# Changing a minibinder against a YcfA family protein

The target, a YcfA family protein from Methanomicrobiaceae: MSNRKFQKVSSALQKKGFLKENKHHVYYTFQYNGKKTHIYTYLSHSTKEVSPKLRSKMAGQLKIGIEELDRLIDCKMSEEDLTVRYLDAGELE

The starting design, an 86-residue minibinder: SEADRVEELRDRFSAEASNRRAAYRKAGDLEGLIRFLASFIERLRAMGREIRERYSAEIGEQFMLFARFLQSKRERAIRELRRARS

Predicted complex (target, then binder):
């Protein structure tokens, strides 16, 4: 697997229901019914490339597989698909 | 840094909860799950309060959100146990 551009990863997450917040890190928190959930990931402000190792860590934080995360980044998985995935896994209330 | 320490702590708690919940479910041990979640939620709430007071209200709230999510799962497990015994 190759590196992914930060901007592509960041844009994809925001399109798929994640709220971006610039704090001590750049945080991406999944929203459901207009409210923040416990599901989030983060990237350093200095990140330019997102390596496979870093994507593996992010996938774990997001409660999905690395292949699923890469599908999300490539826009092969919609926000609706992700929401259903989380509901089926019992990760949403 | 303090931010890195808090992030590592969150990751470990998240992984522990996922692994332990899955293990109890695979074993069919609802009573164990309910007991585990009670003590784990207490730990999360205590940590969330400490972080809120001493570091970041926003990060402390993330711990509280996680605790509320797990409380919901514990309440569901209690209902499942009652149905199995009725």
């Amino acid at each position: 697997m190759s590196n992914r551009k930060f901007q592509k990863v960041s844009s994809a997450l925001q399109k798929k229901g994640f709220l971006k917040e610039n704090k001590h890190h750049v945080y991406y928190t999944f929203q459901y019914n207009g409210k923040k959930t416990h599901i989030y990931t983060y990237l350093s402000h200095s990140t330019k490339e997102v390596s496979p190792k870093l994507r593996s860590k992010m996938a774990g934080q997001l409660k999905i597989g690395i292949e699923e995360l890469d599908r999300l980044i490539d826009c092969k998985m919609s926000e609706e698909d992700l929401t259903v995935r989380y509901l089926d896994a019992g990760e949403l209330e | 840094s303090e931010a890195d320490r808090v992030e590592e702590l969150r990751d470990r708690f998240s992984a522990e909860a996922s692994n332990r919940r899955a293990a109890y479910r695979k074993a069919g041990d609802l009573e164990g799950l309910i007991r585990f979640l009670a003590s784990f939620i207490e730990r999360l709430r205590a940590m969330g309060r400490e972080i809120r007071e001493r570091y970041s209200a926003e990060i402390g709230e993330q711990f509280m959100l996680f605790a509320r999510f797990l409380q919901s799962k514990r309440e569901r497990a209690i209902r499942e146990l009652r149905r199995a015994r009725s």

The site on the target includes the strand tyrosines Y27, Y40 and Y42, the helix residues K57 and Q61, and loops bearing K23 to H25, K36 to H38, K63 and G90 to E93. The binder meets it with helix 1, which includes positions 3 to 21, and helix 3, which includes positions 58 to 73.

All structures and binding outcomes here are computed predictions, not measurements. Each trial starts from the best design so far and is compared with it.

## D11F

What happens when the binder's D11, in helix 1, becomes phenylalanine? The predicted effect is negative, and D11 stays.

The aspartate lies against the target's Q61 and hydrogen-bonds to it, whereas phenylalanine finds no lasting partner. The binder's neighboring R10 also loses its hydrogen bond to the backbone of target H38. The ring appears to give up a polar interaction without supplying useful packing in return.

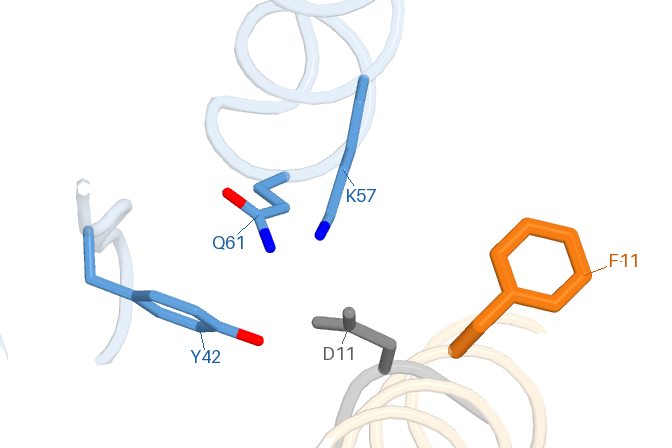
D11F near target Y42, K57 and Q61, with the old side chain in gray, the new one in orange and target residues in blue. Each close-up shows one of several predicted models, with close polar atoms joined by dashes; the text goes by what most predictions agree on, which may be fewer bonds.

## R10I/F69K

How does the binder fare with R10I in helix 1 and F69K in helix 3? The pair is predicted to be very harmful and is dropped.

Beforehand, R10 bonds to the backbone of target H38 and rests on Y40, while F69 lies against target H38, G90 and E91. Afterward, the binder cannot be placed reliably, so there are no new contacts to interpret. Either change, or both, could be responsible.

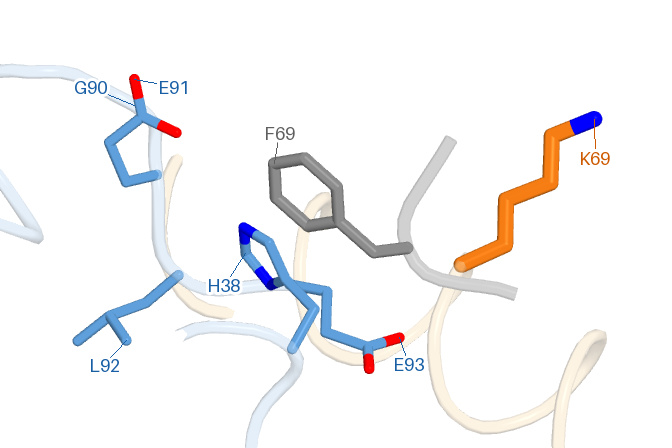
F69K beside target H38 and the stretch from G90 to E93.

## E58A

Does trimming the binder's E58, in helix 3, to alanine matter? Predicted affinity is essentially unchanged, and E58 is retained.

Glutamate forms a salt bridge with target K23. Alanine gives that up but still touches K23 and also meets Y27. Elsewhere, binder E61 gains a salt bridge with target K36. The original bridge may be worth little, or the shifts may offset each other.

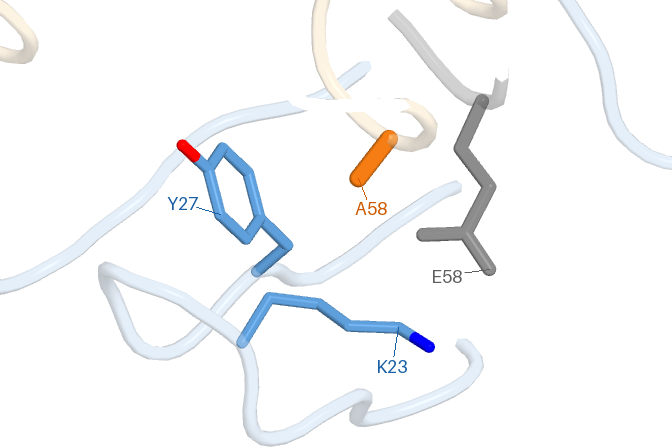
E58A with target K23 and Y27.

## D4N/S14D

What comes of making D4N and S14D together in helix 1? Predicted affinity increases, and both changes are carried forward.

D4 only grazes target H25, while N4 hydrogen-bonds to H24 and H25. At position 14, serine's hydrogen bond to target K63 becomes a salt bridge, as suits a carboxylate facing a lysine, although binder S18 loses its own bond to K63. Helix 3 also gains contacts with target T29, K36 and T37. Both changes make chemical sense, but neither can be credited separately.

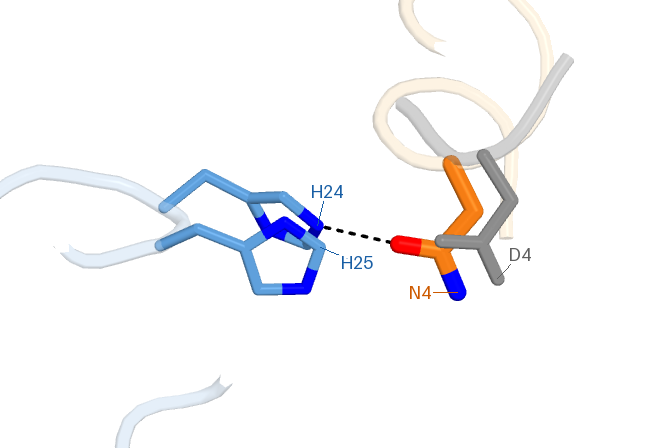
D4N next to target H24 and H25.

## R10T

Can threonine stand in for the binder's R10? The change is expected to hurt, so arginine remains.

Arginine reaches the backbone of target H38 while lying along Y40. Threonine makes no such bond and hardly reaches Y40, and binder E7 loses its hydrogen bonds to target H25 and Y27. This suggests that the position needs both length and a hydrogen-bonding tip.

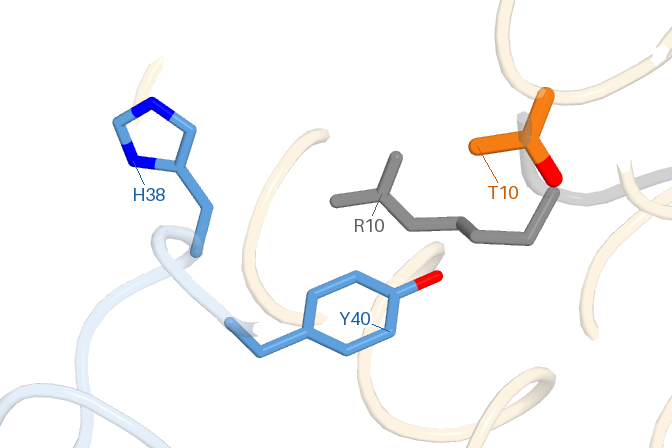
R10T with target H38 and Y40.

## E7N/K73I

What is the effect of E7N in helix 1 combined with K73I in helix 3? Predicted affinity decreases, and neither is kept.

E7 contacts target H25, Y27 and Y42, with hydrogen bonds to H25 and Y27. The shorter asparagine keeps the Y27 bond and the Y42 packing but loses H25. Isoleucine at 73 cannot reproduce lysine's hydrogen bond to the backbone of target G90, though binder R76 picks one up. Both positions lose something, so the cause remains unassigned.

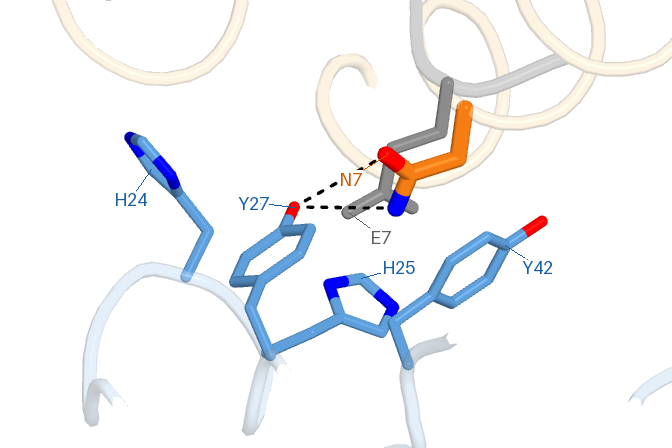
E7N among target H24, H25, Y27 and Y42.

## E7Y

And if the binder's E7 becomes tyrosine? This is predicted to be harmful and is set aside.

Tyrosine, like glutamate, hydrogen-bonds to target H25 and Y27 and sits against these and Y42. Elsewhere, binder A3 leaves target H24, and binder R68 gains a bond to the backbone of target K36. Such similar contacts do not explain the decline.

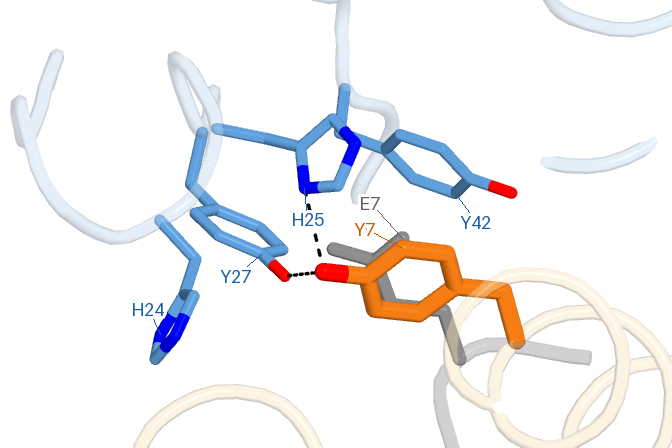
E7Y facing target H24, H25, Y27 and Y42.

## D14R/L65Q

Where do D14R in helix 1 and L65Q in helix 3 take the design? The predicted effect is strongly negative, and both are discarded.

D14 pairs with target K63, and L65 rests against target K36 and T37. With the changes, the model gives no trustworthy arrangement of the complex. Arginine might repel K63, and glutamine might weaken the nonpolar packing, but the trial cannot separate these possibilities.

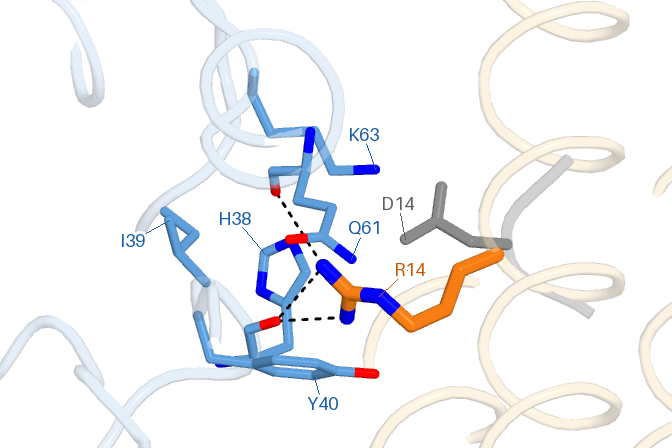
D14R near target H38, Y40, Q61 and K63.

## E7L

How does leucine do in place of the binder's E7? It is predicted to be helpful and joins N4 and D14 in the best design so far.

Glutamate's hydrogen bonds to target H25 and Y27 disappear, and leucine nestles against Y27, Y42 and now Y40. Binder R68 also bonds to the backbone of target K36, and binder R76 pairs with target E93. A likely reading is that these aromatic rings prefer a well-fitting nonpolar side chain to a charged one, which must shed water to sit among them.

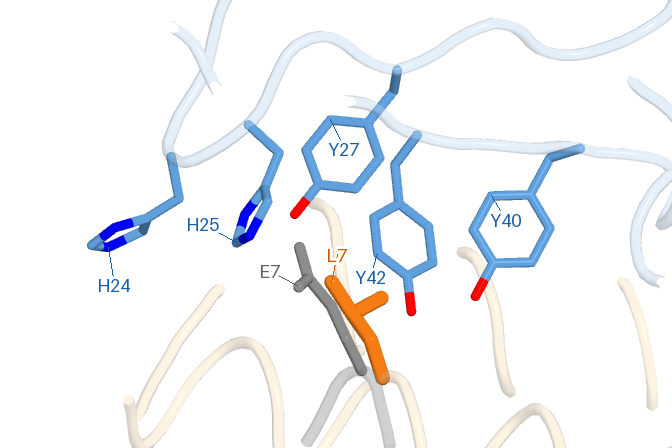
E7L with target H24, H25, Y27, Y40 and Y42.

## F66L

What follows when the binder's F66, in helix 3, becomes leucine? The change is expected to help, and it is adopted.

Both side chains lean on target H38. With leucine, binder D11 gains packing against target Y40, while binder K73 and R76 lose their salt bridges to target E93. The smaller residue may let the helices settle differently, though its own contact offers no clear explanation.

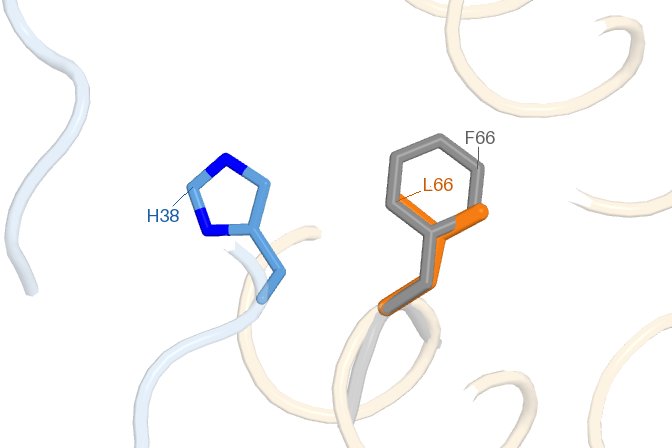
F66L beside target H38.

## L7F

What does phenylalanine do in place of the binder's L7? Predicted affinity decreases sharply, so leucine stays.

The ring touches target Y27, Y40 and Y42 just as leucine does, but binder D11 no longer rests on Y40. That alone hardly accounts for so large a drop. Since tyrosine also fares poorly here, a bulky, rigid ring may be the wrong shape for this space.

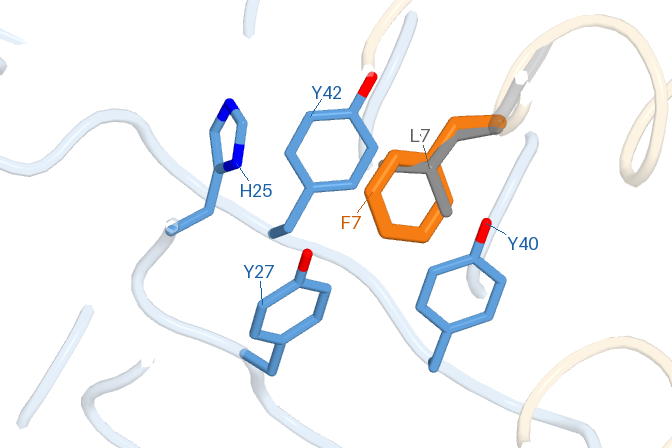
L7F among target H25, Y27, Y40 and Y42.

## E58A in a new background

Does E58A behave differently now that the binder carries other changes? It is again predicted to be harmless, with no gain, and is not adopted.

In this design, E58 touches target K23 and Y27 without a salt bridge, and alanine preserves that packing. The carboxylate seems to contribute little.

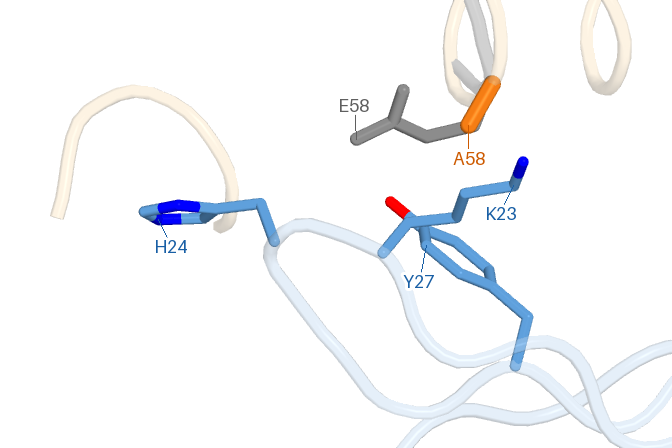
E58A alongside target K23, H24 and Y27.

## Q62H

What if histidine replaces the binder's Q62 in helix 3? The predicted effect is neutral, and glutamine remains.

Glutamine lies against target Y40. Histidine extends that contact to Y27 and T29, while binder D11 loses its packing on Y40. The gain and loss may cancel, a reminder that touching more of the target need not raise predicted affinity.

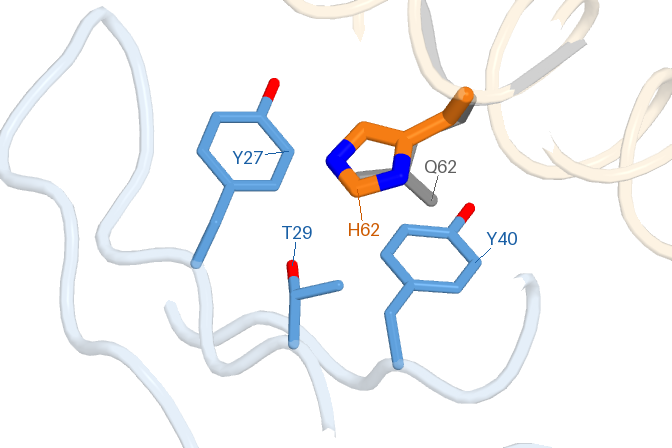
Q62H with target Y27, T29 and Y40.

## R21I

Does it matter if the binder's R21, farther along helix 1, becomes isoleucine? Predicted affinity holds about level, and the change is left out.

Neither residue makes a persistent contact with the target, which fits the result. Binder F69, K73 and R76 gain contacts with target E93, including salt bridges, with no evident benefit.

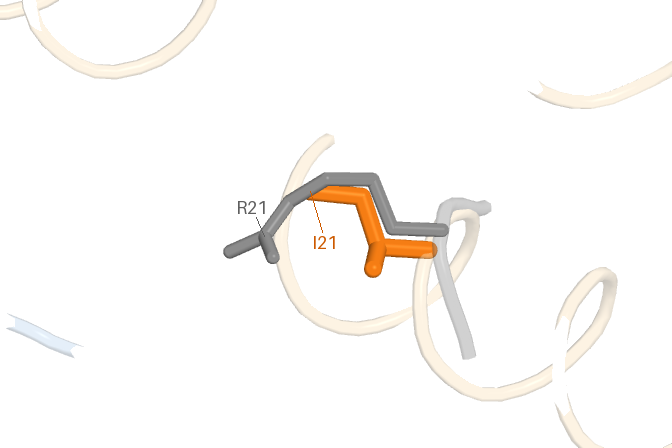
R21I, with no target residue near enough to be drawn.

## R10S

How does serine compare with the binder's R10? It is expected to hurt a great deal and is rejected.

Serine hydrogen-bonds to target Y40, but arginine's packing on that ring and its bond to the H38 backbone are gone. Binder D11 also stops resting on target Y40, and new contacts elsewhere do not make up the difference. As with threonine, a short hydroxyl side chain seems unable to replace arginine's reach.

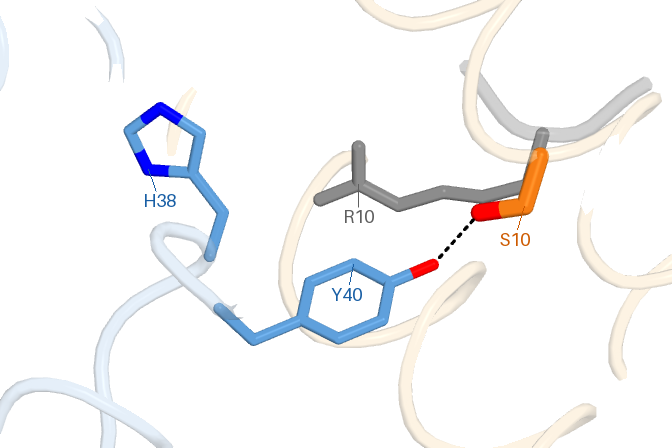
R10S next to target H38 and Y40.

## N4E

What happens when the binder's N4 becomes glutamate? The change is predicted to make little difference, so N4 is kept.

A hydrogen bond to target H25 gives way to packing against H25 and Y42, apparently an even trade. Position 4 can therefore carry a negative charge in the model, which cautions against attributing the D4N/S14D gain simply to removing one there.

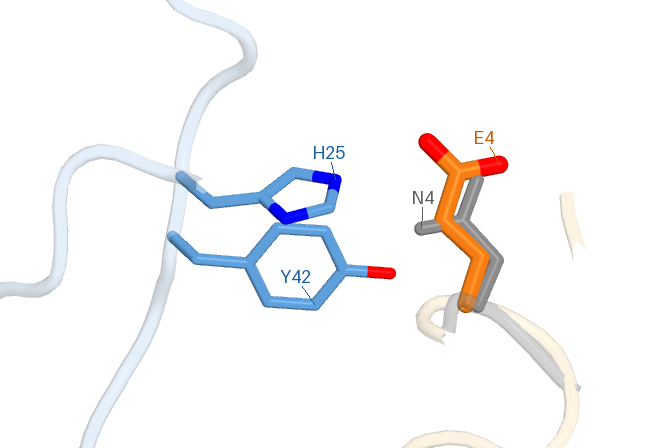
N4E near target H25 and Y42.

## E58V

How does valine fare in place of the binder's E58? Predicted affinity stays about the same, and the design keeps glutamate.

Valine meets target K23 and Y27, as glutamate and alanine do. With charged, small and branched residues performing alike, this position appears tolerant.

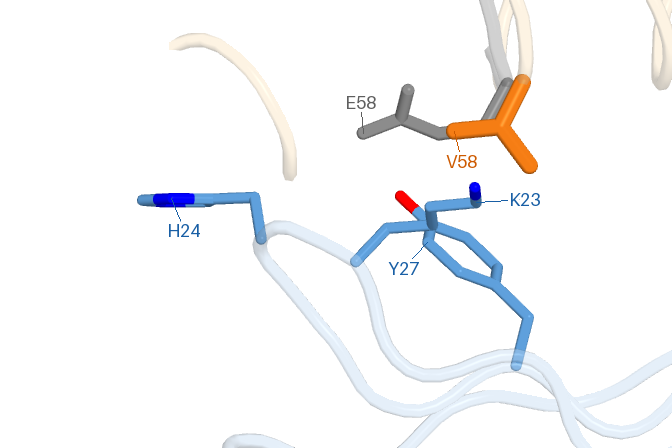
E58V with target K23, H24 and Y27.

## L7V/K73R

What results from pairing L7V in helix 1 with K73R in helix 3? The combination is predicted to be very harmful and is not carried forward.

Valine still touches target Y42 but loses leucine's contacts with Y27 and Y40, and binder D11 loses its Y40 packing too. At 73, the hydrogen bond moves from the backbone of target G90 to that of L92. Valine may be too short to span the tyrosines, but a cost from K73R cannot be excluded.

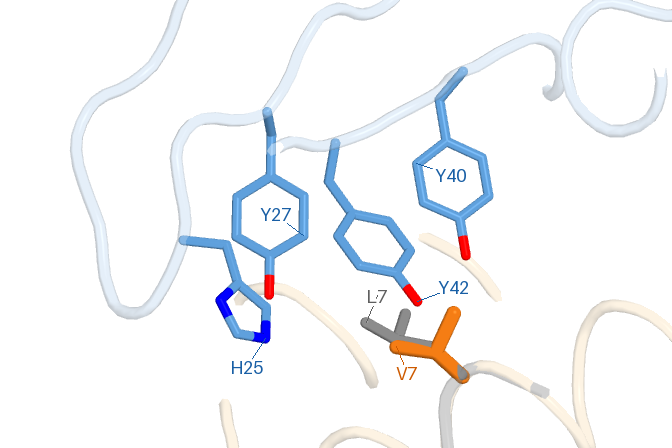
L7V facing target H25, Y27, Y40 and Y42.

## D4N/E7L/S14D/F66L

The best design overall carries D4N/E7L/S14D/F66L, and its predicted affinity is far higher than that of the starting design. Its interface is modeled with confidence, although binder E61, which pairs with target K36, also sits near the like-charged target E21.

The final sequence: SEANRVLELRDRFDAEASNRRAAYRKAGDLEGLIRFLASFIERLRAMGREIRERYSAEIGEQFMLLARFLQSKRERAIRELRRARS

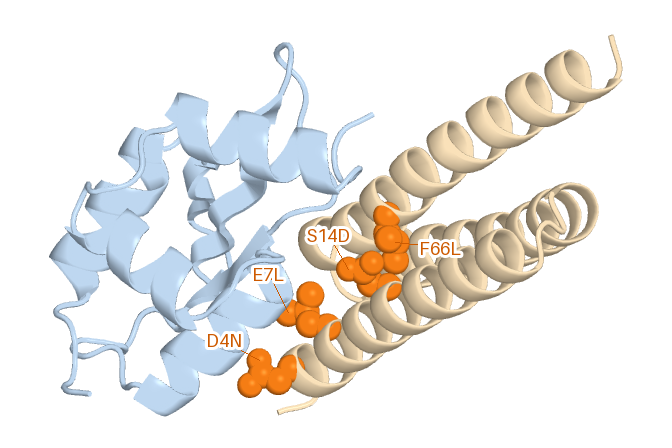
The whole final complex, with the target in pale blue, the binder in pale orange and side chains that differ from the start as orange spheres.

## What this target wants from a binder

The predictions favor an interface anchored by helix 1. Binder position 7 does best with leucine, a medium-sized aliphatic side chain spanning target Y27, Y40 and Y42. Position 10 favors arginine, which lies on target Y40 and reaches the H38 backbone, and position 11 favors aspartate, hydrogen-bonded to target Y40 and Q61. An acid at 14 facing target K63 and a polar residue at 4 beside target H25 are supported as a pair.

On helix 3, the predictions prefer leucine to phenylalanine at 66, against target H38. Binder L65, F69 and K73 are sensible to keep, though they are changed only in combination with other positions. Positions 58 and 62, like 21 in helix 1, tolerate the replacements tried.

The predictions argue against aromatic rings at 7, short side chains at 10 and phenylalanine at 11. Less certainly, because the evidence comes from paired changes, they also disfavor shortening residue 7 or placing a positive charge at 14, opposite the target's K63.